The starting design is a 92-residue helical minibinder against a gamma-glutamylcyclotransferase AIG2-like domain-containing protein from the Parcubacteria group.

Target: MSYFAYGSNMDVEQLKERFKKISDTKFLVVGVALLPKYSLKFNKKSKDGSGKANIVYDQKSEVEGIIFEMTDEQLKVLDDEEVGYHRENIAVNLQKQSTQVITYIADINNLCDGLFPTEKYLGRIKKGARDFKLSRSYQEKLNSFKTR

Starting design: MRKVRDKREAVRMSREQLAKFMGEKLSDEILDAIVKQGLRYIEGGNPDAEIPDDELIADLFNVFLRYIRKAPGLTLEEAHALQDRMIEDLEK

Co-folded model of the target and the binder:
Amino acid sequence: MSYFAYGSNMDVEQLKERFKKISDTKFLVVGVALLPKYSLKFNKKSKDGSGKANIVYDQKSEVEGIIFEMTDEQLKVLDDEEVGYHRENIAVNLQKQSTQVITYIADINNLCDGLFPTEKYLGRIKKGARDFKLSRSYQEKLNSFKTR
Amino acid sequence: MRKVRDKREAVRMSREQLAKFMGEKLSDEILDAIVKQGLRYIEGGNPDAEIPDDELIADLFNVFLRYIRKAPGLTLEEAHALQDRMIEDLEK
């Protein structure tokens, strides 16, 4: 199953830690993918009041992320970790080819204005962006987000 | 876009824009439920956080259209096209 990560799961070390307790801990990195007409927001409210990553339609923007191949067991672990999100199918561009992937979208009831990510949380996204060499302009955009 | 001084005014403006494009297709009860979703969206966050007005309006349209897709049955493509038209109209 192809999974598109745009948030802290781009930090592979966090992802590995989440699979520590299951038998199938290996996952395949497929590559960098682009999601046109979406914008990265931090408008999903967490229990500590900080903002977590979400993607919203925005004709003028593009989200960059990573495709992983995952088993059903691994996706079940992610379902449990992604409290307040649900799975959706979405089309992303991998090497200029459109492909269908699953991703996590924040539940409408967990969306809130006026939130900011923590430095630690945003740092995981920045680390993934650096490690996978997301575009310079996208990394500059990540650096421009305010934190709390 | 004109400056929004009050986030509740942004909710009212977003409702007015939605009603302009879909008013005949949405009952007053559904419009009131949509406004409730917008009010919930602006509550609970940092009231002093300054968010650009155009971003707040676009975020409210996103919330409204996600709600409508569940209730009156817009497709994702229809919701995105509607959001684009509502934003374009406000920028005139």

The binder's helix 2 and the following loop lie along target residues 109–116. Helix 3 covers target Ile108 and pairs with target Lys41, while helix 4 rests on target Tyr57. Residues belong to the binder unless labelled as the target's. All structures, and all gains, losses and ties in binding, are computed estimates rather than measurements.

## Round 1

The mutations are leucine in place of Ile51, glutamate in place of Arg66 and glycine in place of Asp84. Ile51 grazes target Asp113, Arg66 hydrogen-bonds to target Ala106's backbone and lies against target Ile108, and Asp84 hydrogen-bonds to target Tyr57. With these applied, predicted binding weakens sharply. No reliable pose emerges, perhaps because helices 3 and 4 both lose anchors.

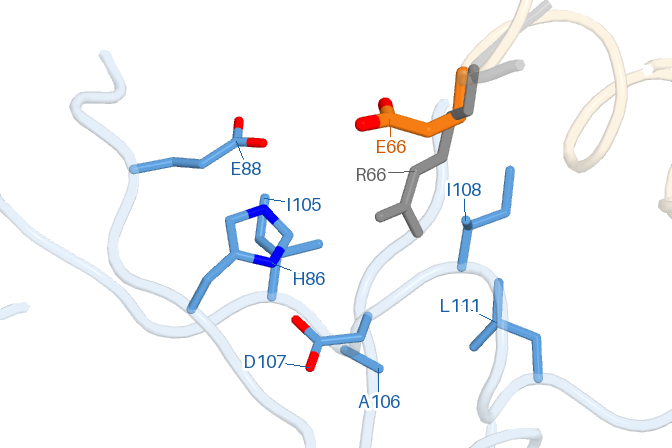
Glutamate in place of Arg66 near target Ala106 and Ile108, with the old side chain gray, the new orange and target residues blue. Each close-up shows one of several predicted models, with close polar atoms joined by dashes; a bond that most other predictions lack is treated as absent in the text.

## Round 2

Tyrosine goes in place of Gln83, which skims target Tyr57. The result is predicted to be a better binder, and becomes the current lead. Tyr83 packs against Tyr57, probably because a ring offers more surface, and Asn62 shifts from target Val56 to a hydrogen bond with Tyr57's backbone.

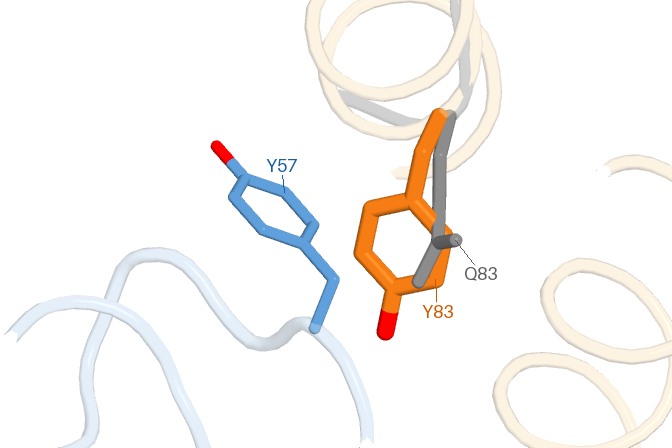
Tyrosine in place of Gln83, beside target Tyr57.

## Round 3

This round puts isoleucine in place of Tyr41, aspartate in place of Gly44 and tyrosine in place of Ile51. Tyr41 hydrogen-bonds to target Asn43 and covers target residues 111–113, Gly44's backbone bonds to target Lys45, and Ile51 is marginal. Introducing them greatly lowers predicted affinity. Ile41 keeps the packing, but the bonds to Asn43 and Lys45 vanish, as does Glu55's salt bridge to target Lys41, plausibly explaining the drop.

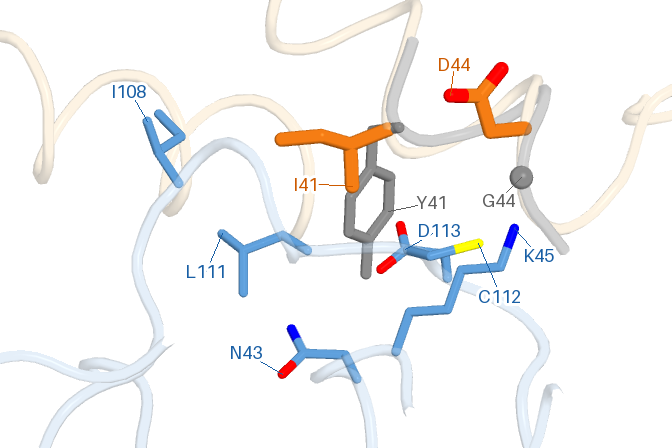
Isoleucine in place of Tyr41 and aspartate in place of Gly44, near target Asn43, Lys45 and Cys112.

## Round 4

Threonine goes in place of Arg40, leucine in place of Tyr41 and lysine in place of Ile42. Tyr41 holds target Asn43 and residues 111–113, while Arg40 and Ile42 only brush target Asn109 and Asp113, respectively. The expected consequence is much weaker binding. The pose is uncertain, and losing Tyr41's ring and hydroxyl is one possible cause.

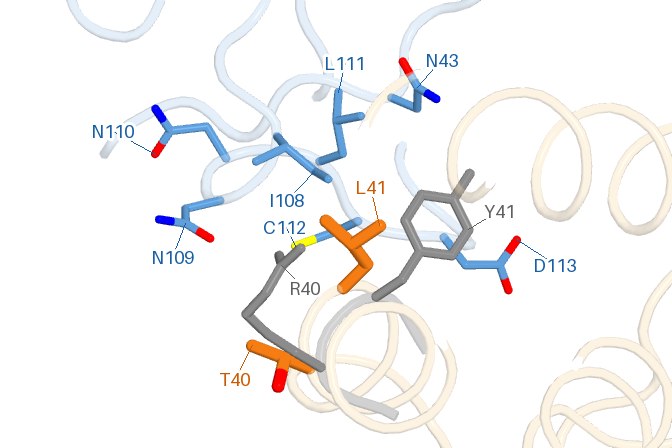
Leucine in place of Tyr41 and threonine in place of Arg40, overlaid on the lead's pose near target Asn43 and Asn109.

## Round 5

Serine goes in place of Asp59, which forms a salt bridge with target Lys41 but sits near the like-charged target Asp113. With this applied, modelled binding weakens. Ser59 makes no lasting contact, suggesting that the bridge outweighs the repulsion.

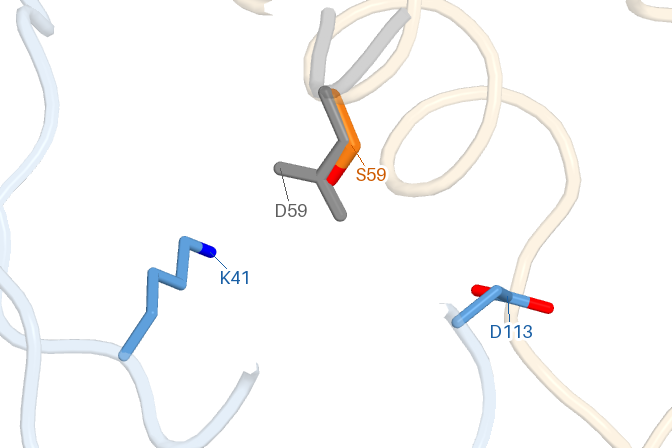
Serine in place of Asp59, near target Lys41 and Asp113.

## Round 6

The mutations are lysine in place of Arg40, alanine in place of Val63 and lysine in place of Arg66. Arg40 brushes target Asn109, and the others rest on target Ile108. This is predicted to be a far poorer binder than the current lead. Lys40 gains a bond to Asn109's backbone, but Ala63 scarcely reaches Ile108 and Lys66 loses the bond to target Ala106, apparently loosening helix 3.

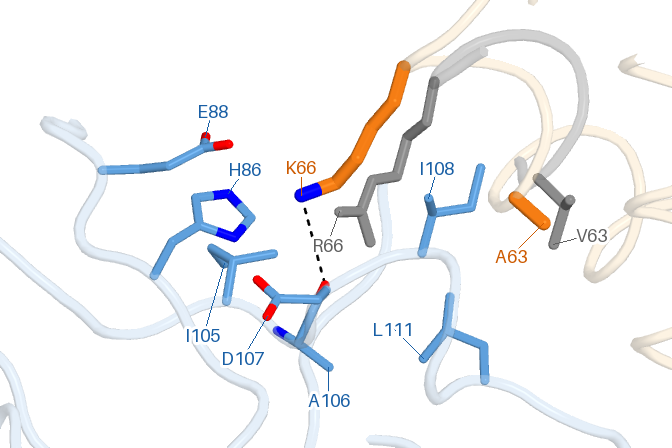
Lysine in place of Arg66 and alanine in place of Val63, near target Ala106 and Ile108.

## Round 7

Tyrosine goes in place of Gly44, glutamine in place of Tyr83 and tyrosine in place of Asp84. Gly44 bonds to target Lys45, and the other two hold target Tyr57. Introducing these cuts predicted affinity steeply. No dependable pose remains, and undoing round 2 probably contributes.

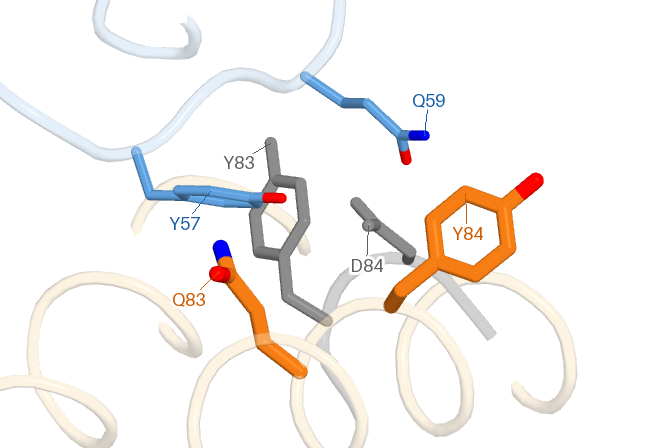
Tyrosine in place of Asp84 and glutamine in place of Tyr83, near target Tyr57 and Gln59.

## Round 8

Lysine goes in place of Tyr41, the partner of target Asn43 and residues 111–113. The computed consequence is severely weakened binding. This mutation alone leaves the pose unresolved, suggesting that the site needs both a broad ring and its hydroxyl.

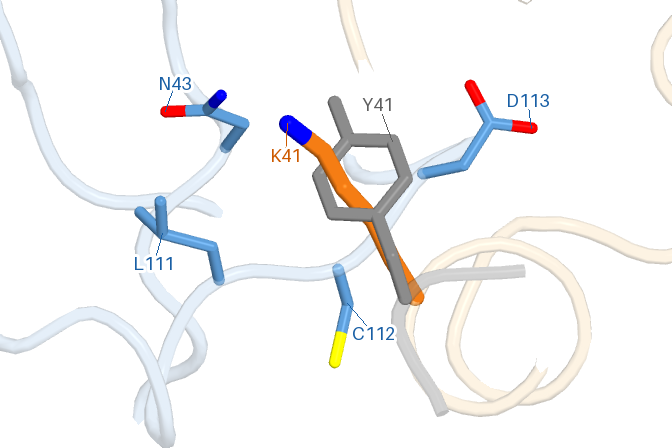
Lysine in place of Tyr41, overlaid on the lead's pose near target Asn43, Leu111 and Asp113.

## Round 9

This round puts glutamate in place of both Asp59 and Arg66, and arginine in place of Leu76. These contact target Lys41, target Ala106 and Ile108, and (faintly) target Tyr38, respectively. Once they are applied, binding is expected to weaken greatly. Glu59 keeps its salt bridge, and Arg76, Arg69 and Lys70 pair with target Glu88. However, Glu66 loses arginine's contacts and brings a like charge near Glu88, which may outweigh those gains.

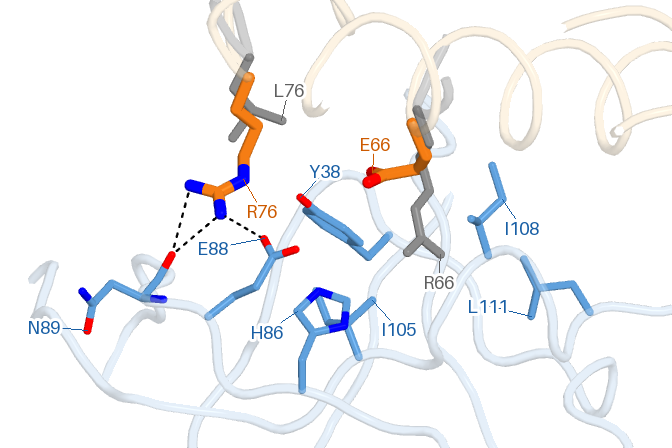
Glutamate in place of Arg66 and arginine in place of Leu76, near target Tyr38, Glu88 and Ile108.

## Round 10

Phenylalanine goes in place of Val4, glutamate in place of Arg12 and glutamate in place of Gly44. Only Gly44 has a steady contact, with target Lys45. The variant is predicted to bind better, and becomes the current lead. Glu44 keeps that backbone bond, while Phe4 and Glu12 stay off the target. Leu56 leaves target Asp113, but Asn46 bonds to its backbone and joins Ile51 against target Gly114. A better-seated loop may explain the gain, though no single mutation can be credited.

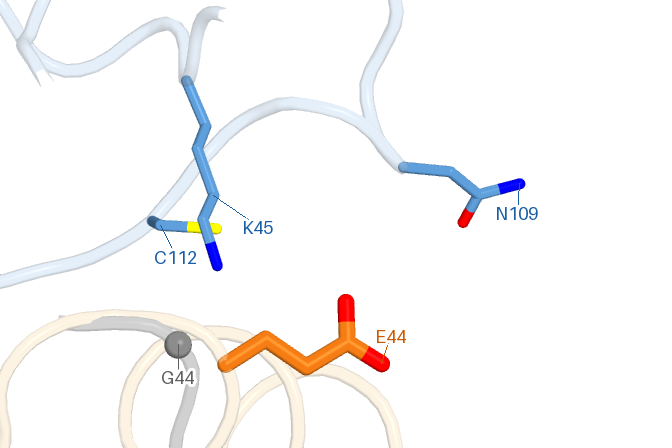
Glutamate in place of Gly44, near target Lys45, Asn109 and Cys112.

## Round 11

The mutations are histidine in place of Gly45, lysine in place of Arg66 and histidine in place of Asp84. Gly45 skims the target loop around Asp113, while the others bond to target Ala106 and Tyr57. Introducing them markedly reduces predicted affinity. No convincing pose forms, possibly because several patches are disturbed together.

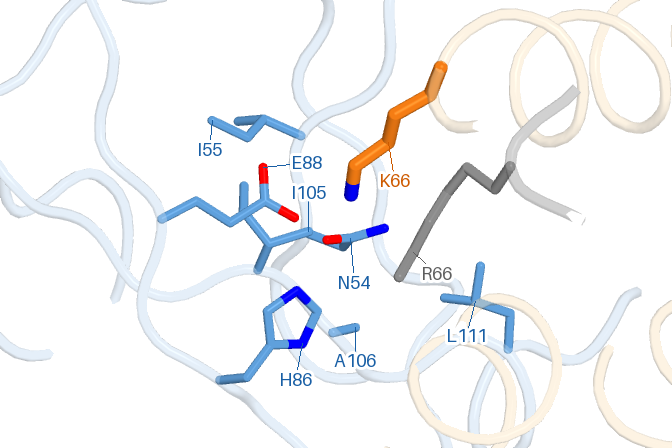
Lysine in place of Arg66, overlaid on the lead's pose near target Glu88 and Ala106.

## Round 12

Isoleucine goes in place of Val11, glutamine in place of Arg66 and alanine in place of Leu90. Only Arg66 holds the target, at Ala106 and Ile108. The predicted consequence is weaker binding. Gln66 retains both contacts, but Tyr41 loses its bond to target Asn43. That loss or the missing positive charge could be responsible.

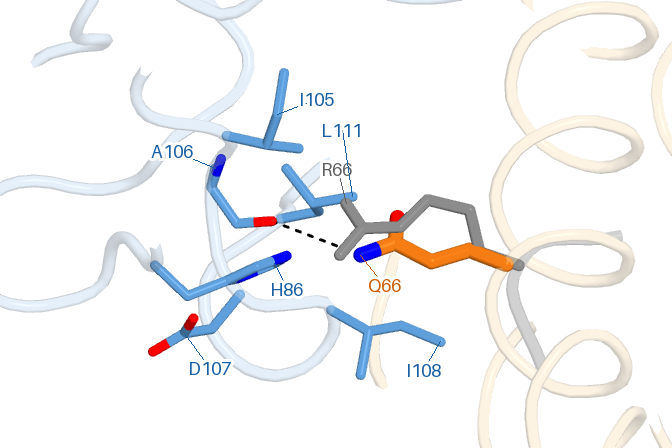
Glutamine in place of Arg66, near target Ala106 and Ile108.

## Round 13

This round puts histidine in place of Arg40, leucine in place of Asn62 and aspartate in place of Tyr83. In the current lead, Arg40 bonds to the backbone of target Ile108, Asn109 and Leu111, and the others engage target Tyr57. With these applied, computed binding falls steeply. The pose is unreliable, plausibly because both patches lose well-matched partners.

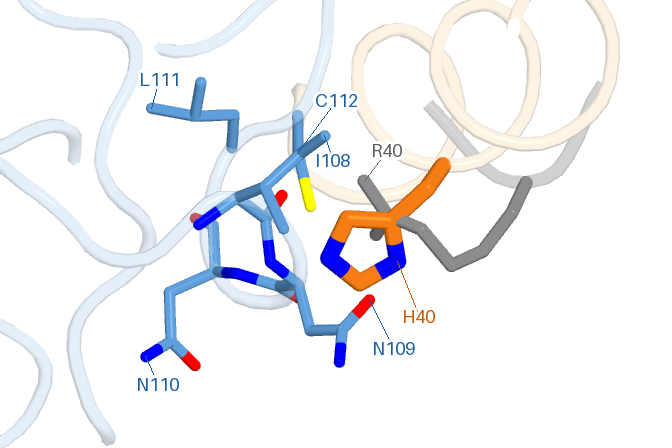
Histidine in place of Arg40, overlaid on the lead's pose near target Ile108, Asn109 and Leu111.

## Round 14

Leucine goes in place of Ile51, phenylalanine in place of Asp59 and valine in place of Asp84, which contact target Gly114, Lys41 and Tyr57, respectively. This is expected to be a much poorer binder than the current lead. No clear pose emerges, perhaps because nonpolar side chains cannot supply the aspartates' salt bridge and hydrogen bond.

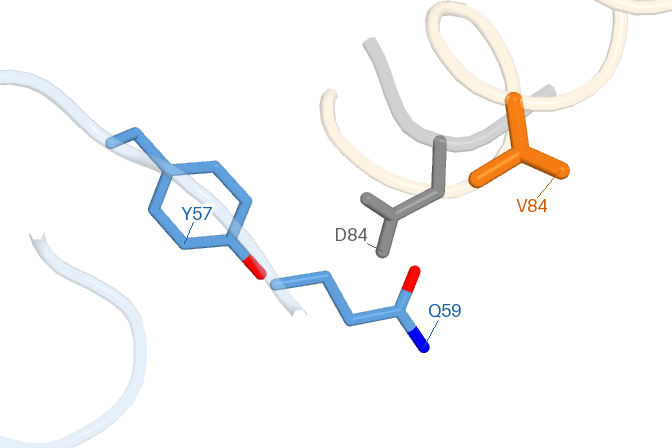
Valine in place of Asp84, near target Tyr57 and Gln59.

## Round 15

Valine goes in place of Pro72, a helix 3 residue with no steady target contact. Introducing it leaves predicted affinity about unchanged, and it is not kept. Val72 also stays off the target, which probably explains the tie.

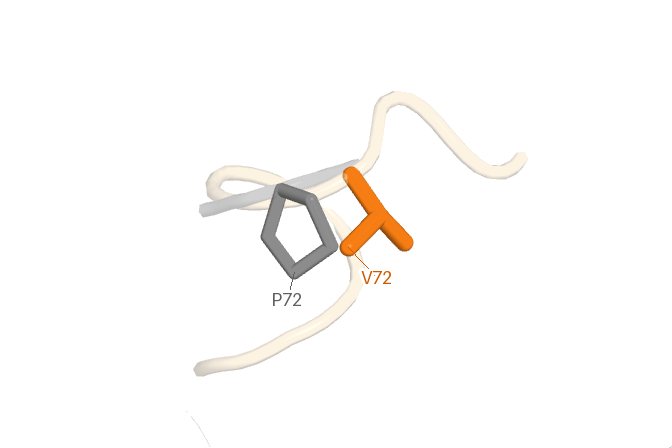
Valine in place of Pro72, with no target residue close enough to draw.

## Round 16

Glycine goes in place of Ala49, a loop residue resting on target Gly114. The modelled consequence is far weaker binding. Both Gly49 and Ile51 lose contact, suggesting that the missing methyl group and added flexibility unseat the loop.

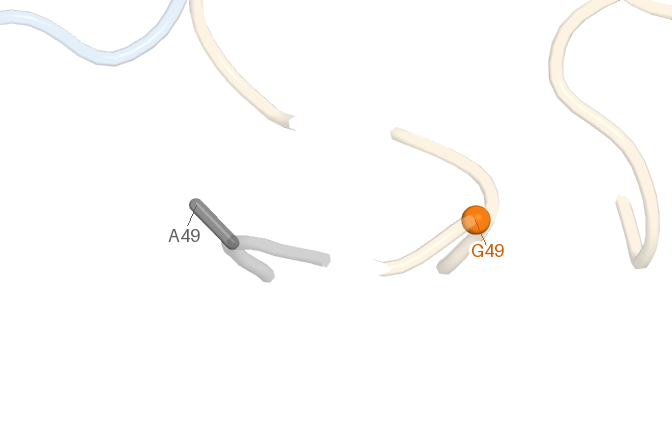
Glycine in place of Ala49, with the old binder overlaid on the new pose and no target residue close enough to draw.

## Round 17

The mutations are serine in place of Asp6, alanine in place of Ser14 and valine in place of Pro72, all lacking steady target contacts. With these applied, binding is expected to strengthen, and the variant becomes the current lead. The new residues also stay off the target. Asp59 no longer sits close to target Asp113 and His80 leaves target Tyr38, but contacts do not clearly explain the gain.

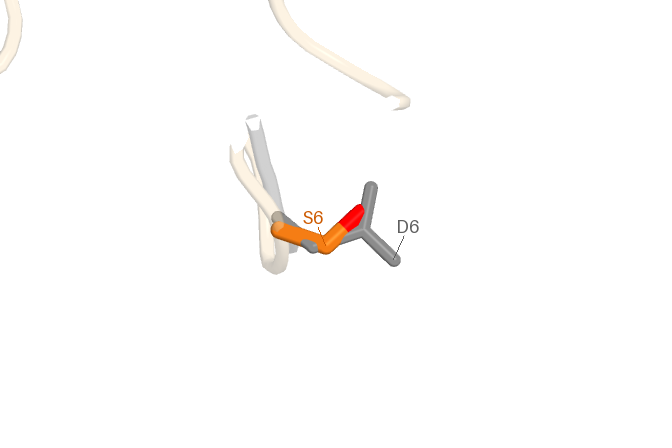
Serine in place of Asp6, with no target residue close enough to draw.

## Round 18

Asparagine goes in place of Arg40, alanine in place of Gly45 and alanine in place of Tyr83. Arg40 bonds to target backbone around Asn109, Gly45 skims the target loop, and Tyr83 lies on target Tyr57. The variant is predicted to bind far more weakly than the current lead. No trustworthy pose forms, possibly because Asn40 and Ala83 cannot reach their partners.

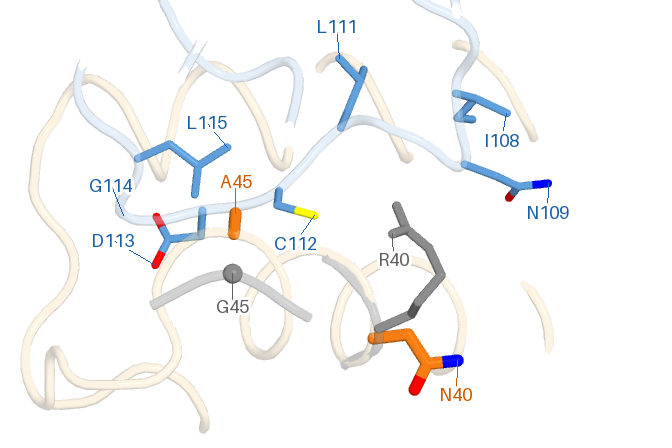
Asparagine in place of Arg40 and alanine in place of Gly45, overlaid on the lead's pose near target Asn109 and Asp113.

## The final design

The best design comes from round 17 and carries Phe4, Ser6, Glu12, Ala14, Glu44, Val72 and Tyr83. It has a confidently modelled interface and is predicted to bind far better than the start.

Final design: MRKFRSKREAVEMAREQLAKFMGEKLSDEILDAIVKQGLRYIEEGNPDAEIPDDELIADLFNVFLRYIRKAVGLTLEEAHALYDRMIEDLEK

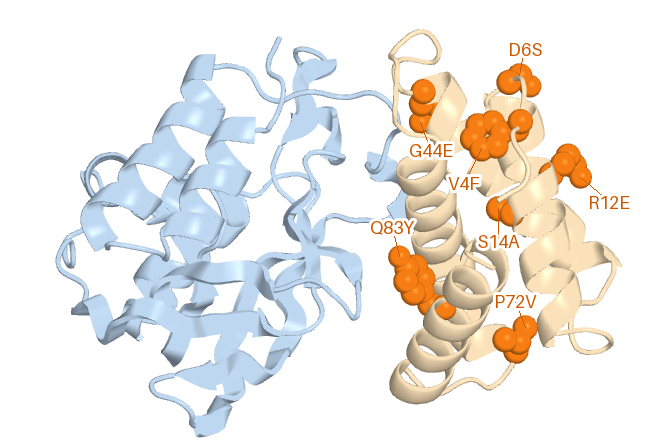
The final complex, with the target pale blue, the binder pale orange and side chains that differ from the start as orange spheres.

## What this target wants

Single mutations give the clearest guidance. The predictions favor tyrosine at 41 for target Asn43 and residues 111–113, an aromatic ring at 83 against target Tyr57, an acid at 59 for target Lys41, and alanine over glycine at 49 against target Gly114.

Grouped mutations suggest, less firmly, keeping arginines at 40 and 66 to bond with target backbone, valine at 63 on target Ile108, and aspartate at 84 for target Tyr57. The favored designs also seat the loop after helix 2 closely through Asn46 and Ile51.

The predictions argue against shrinking these side chains, replacing polar anchors with nonpolar ones, or placing an acid at 66 near target Glu88. Extra salt bridges at the edge do not appear to make up for lost central contacts.